The target is the IrrE N-terminal-like domain-containing protein from Peptococcus.

Target sequence: MYDAAAQQAISLARKLKNKYGDAESICIAKDIHILFTALSRGVTGLHVHTHRMHTIAIQKSLDPYLTRFILGHELGHYFMDKARNKLYIDPYISKNNYIERRADIFSAALILPEKIPEGFADYTSAQLARYYGVPTWTVDLIYKSYFF

Starting antibody Fv, with VH and VL each numbered sequentially: VH: QVQLQQSDAELVKPGASVKISCKASGYDFTGKAMHWVKQKPEQGLEWIGYIAPRSGSTKYNEKFKGKATLTADKSSSTAYMQLNSLTSEDSAVYFCKMGLFGYWGQGTTLTVSS VL: DIVMTQSQKFMSTSLGNRVSVTCKASQNIDYDLAWFQQKPGQSPKTLIYSAGSRYSGVPDRFTGSGSGTDFTLTINNVQSEDLAEYFCQQYYSNVLTFGGGTKLEIK

Co-folded model of the target and the binder:
């Protein structure tokens, strides 16, 4: 159940990336406004929908790699949580904010190449995570067959 | 009060270049892509491309690659389109447009004299 | 490229009537369809996005419908200020394309 939802998030992210490009390109393709502004303490990003447009607000002055990851995370919510997409979500899987973890997986799948490039053959998952600016556990999950 | 103010009409000779400006006000210029569209009476509307002002990233319709170059100046909230190697086929009205569904500029008429 | 076809180039109607402007996509574009109005001598103005969502300030007599390949803009209770050309635009692909336009005449 949990692995199936993760695989659906990965597949969707890769489909969107192949069709539109990176997270910024996807926002442009869907007319999603990106707003960099001061947000409440501890908030790095959020998605706002009015009755005529979607806005992803991101905390200003963040590191560019973190910014890219947060943008992909909020796009994950846009595609998987708001539109009542066809992804199956078992309500009894994980109490650690399952929806948030799924959005992280989506973002990492947008950022990470589908296959590990030859130049990274000797990299650990932690080294790849640092290079791409994504959480290590997402690298472990997305490239599970390579590392495990 | 979103406003896109384009530069004045241009009359130019074949082979020249022109740079059309689009000054944005009333919204966060870096938050949406600026699109450019060509309109000819008999040929309708054609999408030229966009620029994302924050990153400088561009996307072009293949028909306009090499013809159009899109740039943006964040400090002046102004987008630019340069058209090169002009011919009579480039005579048209050119619009900038905020995002996919946003406001359109007033248009800039380009006449390439033959 | 996705070809957008508006089969009726011209339409004529009377004040108060209902008219429907059609737009057909050469392939499935889901709901990624916008409608624009261009009055004589003016720049285009957005009416509808996502096939059926009205843009800010657009009167509710303008409605959009359809999905996939067949889309319709319906103008109820046509007013004299509706004299314009109407264009559809798809944004399903990363290359935006427009329909050829439909000129609406009143009378």
């Amino acid at each position: 159940m949990y692995d199936a939802a993760a695989q659906q998030a990965i597949s969707l992210a890769r489909k969107l990336k192949n069709k539109y490009g990176d997270a910024e390109s996807i926002c442009i393709a869907k007319d999603i406004h990106i707003l960099f502004t001061a947000l409440s303490r501890g908030v790095t990003g959020l998605h706002v929908h009015t009755h005529r447009m979607h806005t992803i607000a991101i905390q200003k002055s963040l590191d560019p790699y973190l910014t890219r990851f947060i943008l992909g995370h909020e796009l994950g919510h846009y595609f998987m949580d708001k539109a009542r997409n066809k992804l199956y979500i078992d309500p009894y899987i994980s109490k650690n904010n399952y929806i948030e973890r799924r959005a992280d997986i989506f973002s990492a799948a947008l950022i990470l190449p589908e296959k590990i490039p030859e130049g990274f053959a000797d990299y650990t998952s932690a080294q790849l995570a640092r290079y791409y600016g994504v959480p290590t556990w997402t690298v472990d999950l997305i490239y599970k067959s390579y590392f495990f | 009060q979103v406003q896109l103010q384009q530069s004045d009409a241009e009359l130019v000779k074949p082979g020249a270049s022109v740079k059309i400006s689009c000054k944005a006000s009333g919204y966060d210029f870096t938050g949406k892509a600026m699109h450019w569209v060509k309109q000819k009476p008999e040929q309708g509307l054609e999408w030229i491309g966009y620029i994302a002002p924050r990153s400088g990233s561009t996307k072009y319709n293949e028909k306009f690659k090499g013809k159009a170059t899109l740039t943006a100046d964040k400090s002046s909230s102004t987008a630019y389109m340069q058209l090169n190697s002009l011919t009579s086929e480039d005579s048209a009205v050119y619009f900038c447009k905020m995002g996919l569904f946003g406001y359109w500029g007033q248009g800039t008429t380009l006449t390439v004299s033959s | 490229d996705i070809v957008m076809t508006q089969s009726q180039k011209f339409m004529s109607t009377s004040l108060g009537n209902r008219v429907s402007v059609t737009c057909k996509a050469s392939q499935n574009i889901d709901y990624d369809l916008a409608w624009f109005q261009q009055k004589p001598g003016q720049s285009p103005k957005t009416l509808i996005y996502s096939a059926g969502s009205r843009y800010s300030g657009v009167p509710d007599r303008f409605t959009g419908s359809g999905s996939g390949t067949d889309f319709t803009l319906t103008i109820n209770n046509v007013q004299s200020e509706d004299l314009a050309e109407y264009f559809c635009q798809q944004y399903y692909s990363n290359v935006l394309t427009f329909g050829g336009g439909t000129k609406l005449e009143i009378k």

All structures and outcomes here are computed predictions, and no binding has been measured.

What happens with VH S57→G in CDR-H2 and VL S56→R in CDR-L2?

Prediction: The variant ranks worse, so the starting design remains the current lead. VH S57 only grazes target E24, while VL S56 hydrogen-bonds to target R52 and rests against it. An arginine could repel R52, but the variant cannot be placed reliably on the target, and neither replacement can be blamed alone.

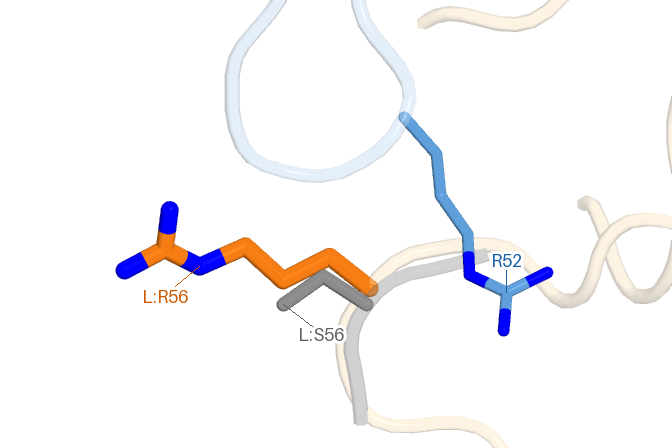
VL S56→R and target R52, with the old side chain gray, the new one orange and the target blue. Throughout, dashed lines are the polar contacts of just the one model drawn; the description keeps to bonds found in a majority of the models.

How does VL Y92→D in CDR-L3 fare?

Prediction: It ranks better and becomes the current lead. Where tyrosine lies against target K19, aspartate forms a salt bridge with it, keeping the backbone hydrogen bond to target Y20. The charge pairing probably explains the gain, though a hydrogen bond also appears between VH D28 and target H33.

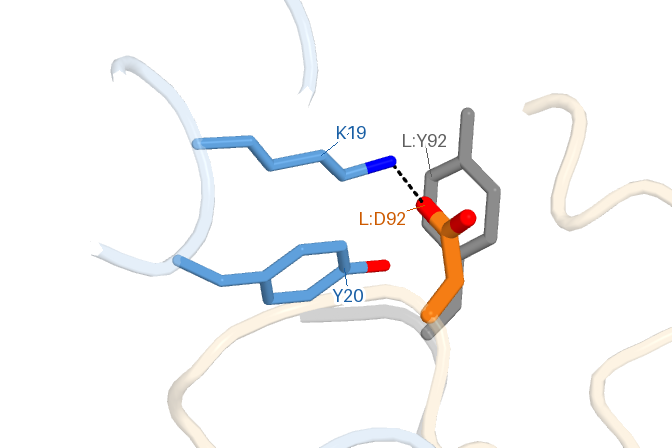
VL Y92→D with target K19 and Y20.

What does VH G31→Q in CDR-H1 do?

Prediction: This variant ranks far worse and is dropped. Glycine makes a backbone-to-backbone hydrogen bond with I34 in a target strand, whereas glutamine yields no dependable model of the complex. Such a close approach may leave little room for a side chain.

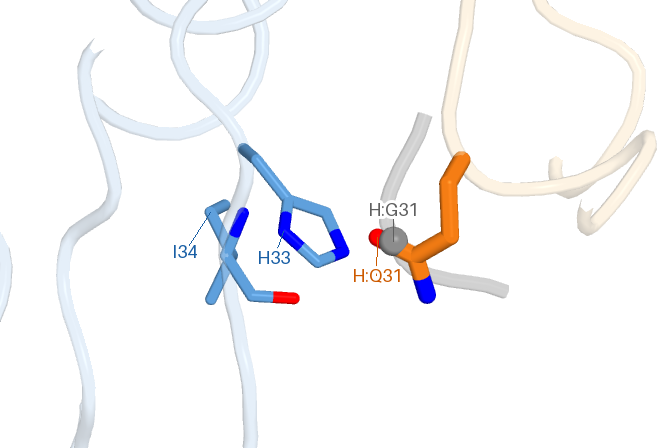
VH G31→Q with target H33 and I34.

What follows from VL Y91→I in CDR-L3?

Prediction: The design ranks far worse than the current lead. Tyrosine only brushes target Y20, A29 and K30, yet with isoleucine the binder's placement becomes uncertain. Those faint contacts do not explain so large a loss.

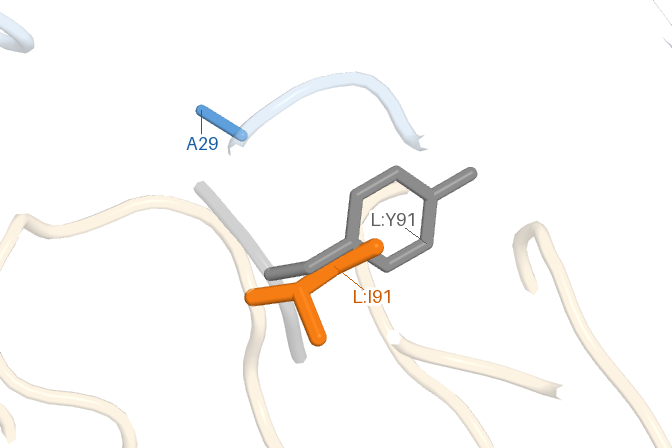
VL Y91→I with target A29.

How does VL Y91→M compare with the current lead?

Prediction: It too ranks far worse, and tyrosine stays. Flexible, unbranched methionine again gives no reliable placement, so isoleucine's branching is unlikely to be the whole problem. The aromatic ring may help shape the binder's own loops.

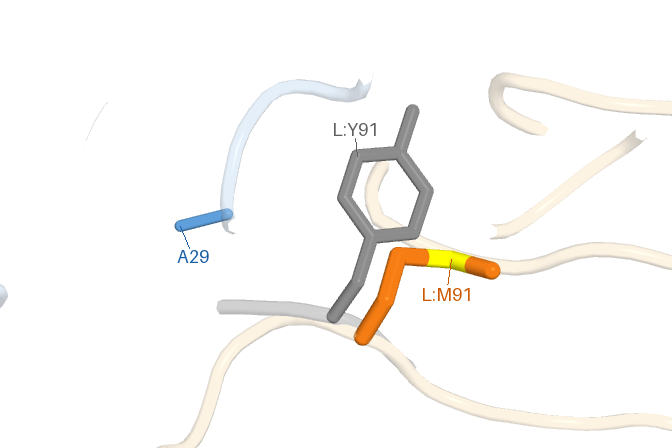
VL Y91→M with target A29.

What is the effect of VH S55→N in CDR-H2?

Prediction: The replacement ranks worse and is set aside. Serine hydrogen-bonds to E24 on a target helix, but asparagine hardly meets it, perhaps because the longer amide fits the spacing poorly. Elsewhere, VL S56 loses its packing against target R52.

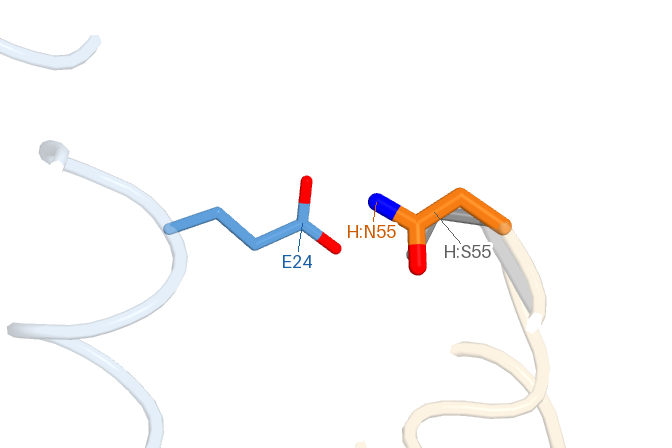
VH S55→N with target E24.

What if VL Y49→T in the framework is paired with VL N94→Q in CDR-L3?

Prediction: The pair ranks better, and both replacements join the current lead. VL Y49 hydrogen-bonds to the backbone of target H51 and R52 and leans on R52, while threonine makes no lasting target contact. VL Q94 keeps asparagine's packing against target Y20, but its hydrogen bond shifts from the target backbone at K19 to that at Y20. Glutamine's reach may suit this site, although the two contributions cannot be separated.

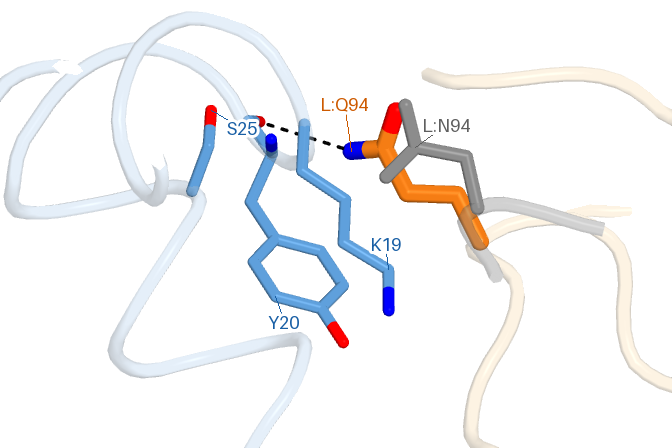
VL N94→Q with target K19, Y20 and S25.

Where does VH D28→T in CDR-H1 leave the design?

Prediction: It ranks worse, so aspartate is retained. In the current lead's model, VH D28 only skims target H33, I34 and L35, while threonine settles against L35. That packing may not make up for losing a carboxylate able to hydrogen-bond to H33.

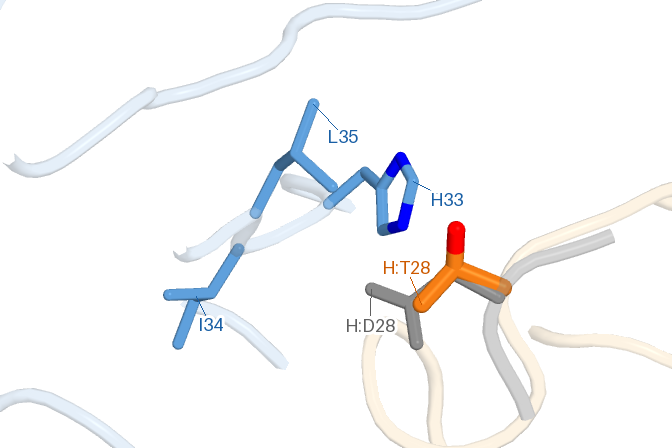
VH D28→T with target H33, I34 and L35.

What comes of VL S53→Y in CDR-L2 together with VL Y91→V in CDR-L3?

Prediction: The combination ranks worse, and neither is kept. VL Y53 rests against target R52, where serine has no stable contact, and VL V91 grazes target A29 as tyrosine does. The other replacements at VL 91 make the missing ring a plausible cause, but this variant does not isolate it.

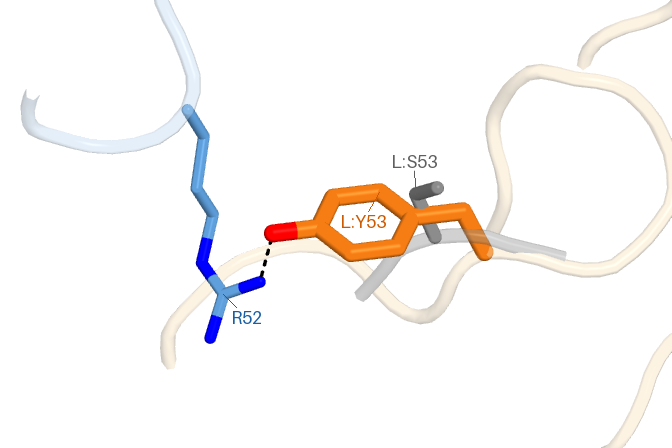
VL S53→Y with target R52.

How does the design respond to VH K32→R in CDR-H1?

Prediction: It ranks about the same, and lysine stays. Both side chains lie against target H33, but arginine lacks the salt bridge to target D31. That bridge may be dispensable as long as a positive charge remains nearby.

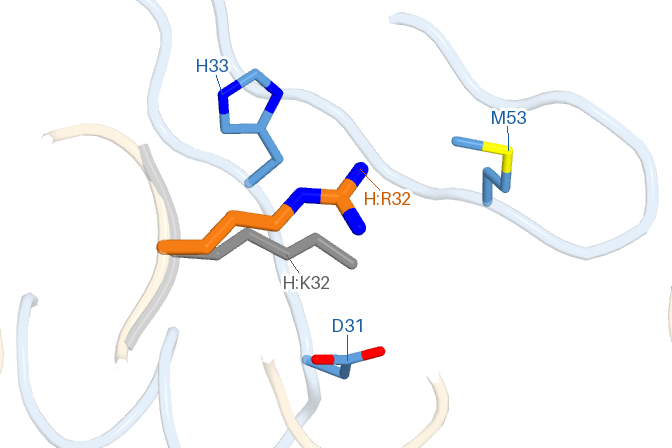
VH K32→R with target D31, H33 and M53.

What happens with VH L100→I in CDR-H3 and VL Q94→P in CDR-L3?

Prediction: The variant ranks roughly level with the current lead and is not adopted. Isoleucine preserves leucine's backbone hydrogen bond and packing with target D31 and adds contact with target A29. Proline still sits against target Y20 but cannot donate glutamine's hydrogen bond. VH K32 also gains contact with target M53. These changes may offset each other, or each may matter little.

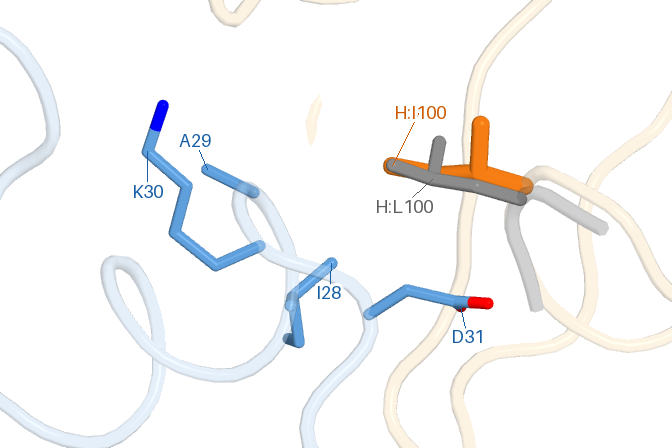
VH L100→I with target I28, A29, K30 and D31.

What does VH S57→K in CDR-H2 do?

Prediction: This replacement ranks better and is carried into the current lead. Serine scarcely reaches target E24, whereas lysine lies along it and forms a salt bridge with D22 in a target loop. A long, positive side chain appears to suit this acidic patch.

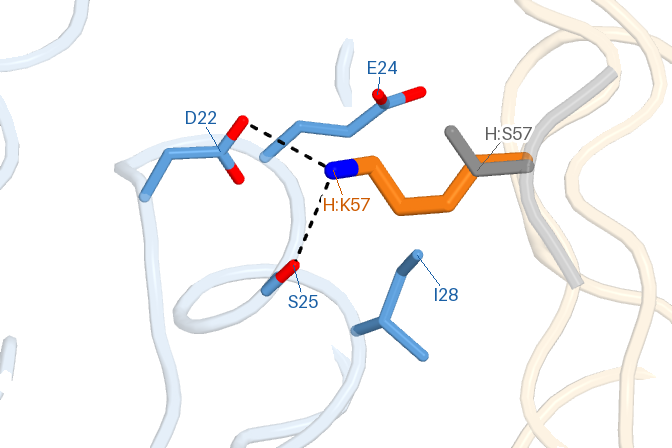
VH S57→K with target D22, E24, S25 and I28.

How does VH G31→V in CDR-H1 fare?

Prediction: Valine ranks worse, so glycine remains. The new side chain meets target L35, but the backbone hydrogen bond with target I34 disappears, as does the bond the current lead makes between VH D28 and target H33. Together with the glutamine result, this suggests that a side chain here obstructs pairing with the strand.

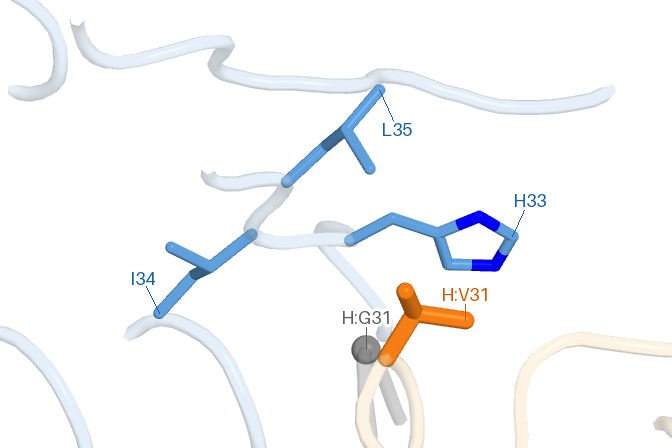
VH G31→V with target H33, I34 and L35.

What is the effect of VH L100→I on its own?

Prediction: The ranking is essentially unchanged, and leucine is kept. Isoleucine again holds the contacts with target D31 and adds target A29, while VH F101 gains a backbone hydrogen bond to D31. Since the earlier pair also ranks level, VL Q94→P seems to cost little.

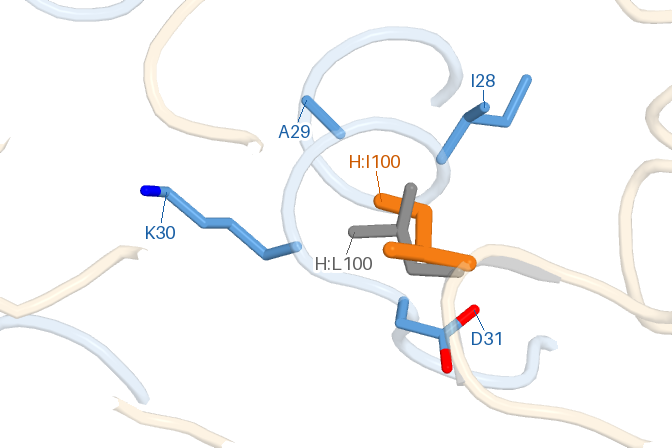
VH L100→I alone, with target I28, A29, K30 and D31.

What follows from VH G99→N in CDR-H3?

Prediction: The variant ranks worse and is discarded. Glycine only brushes target D31, while asparagine hydrogen-bonds to it and presses against it. However, VH K32 loses its salt bridge to D31, and VH D28 its hydrogen bond to target H33. The added side chain may unsettle CDR-H1.

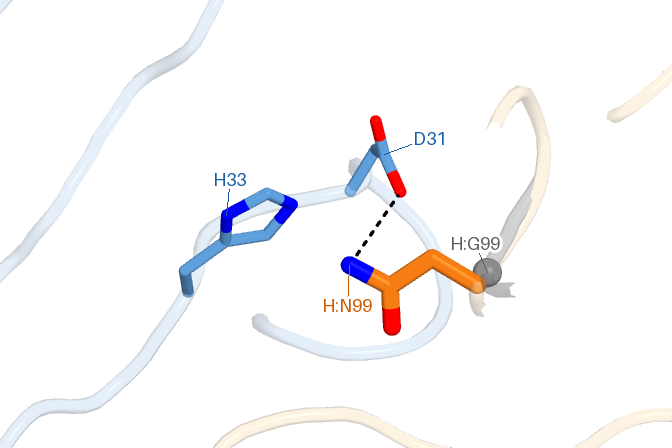
VH G99→N with target D31 and H33.

The best design overall carries VH S57→K with VL Y49→T, Y92→D and N94→Q. It ranks far better than the start, and its interface is predicted with moderate confidence.

Final sequence: VH: QVQLQQSDAELVKPGASVKISCKASGYDFTGKAMHWVKQKPEQGLEWIGYIAPRSGKTKYNEKFKGKATLTADKSSSTAYMQLNSLTSEDSAVYFCKMGLFGYWGQGTTLTVSS VL: DIVMTQSQKFMSTSLGNRVSVTCKASQNIDYDLAWFQQKPGQSPKTLITSAGSRYSGVPDRFTGSGSGTDFTLTINNVQSEDLAEYFCQQYDSQVLTFGGGTKLEIK

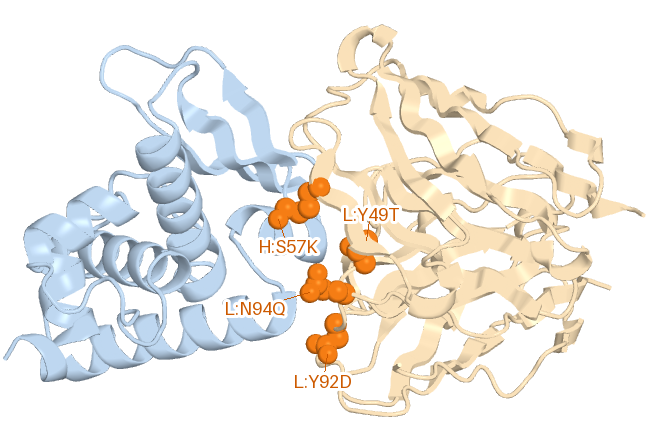
The whole final complex, with the target pale blue, the binder pale orange and side chains that differ from the start as orange spheres.

The predictions favor a binder that matches the target's local charges, most clearly with aspartate at VL 92 facing target K19 and lysine at VH 57 facing target D22 and E24. They also favor glycine at VH 31 for backbone pairing with target I34, serine's short hydroxyl at VH 55 for target E24, and aspartate at VH 28 near target H33. Glutamine at VL 94, against target Y20, is favored in combination with threonine at VL 49.

Either lysine or arginine serves at VH 32, and either leucine or isoleucine at VH 100, whose backbone bonds to target D31. The modelled interface also rests on positions that go untested: VH A33 and Y50 against target I28, VH R54 against target F36, VH F101 against target D31, and VL D32 paired with target K30.

The predictions disfavor adding side chains at VH 31 or VH 99 and trading the VL Y91 ring for an aliphatic group. An extra contact alone is no sign of improvement, particularly when existing hydrogen bonds are lost with it.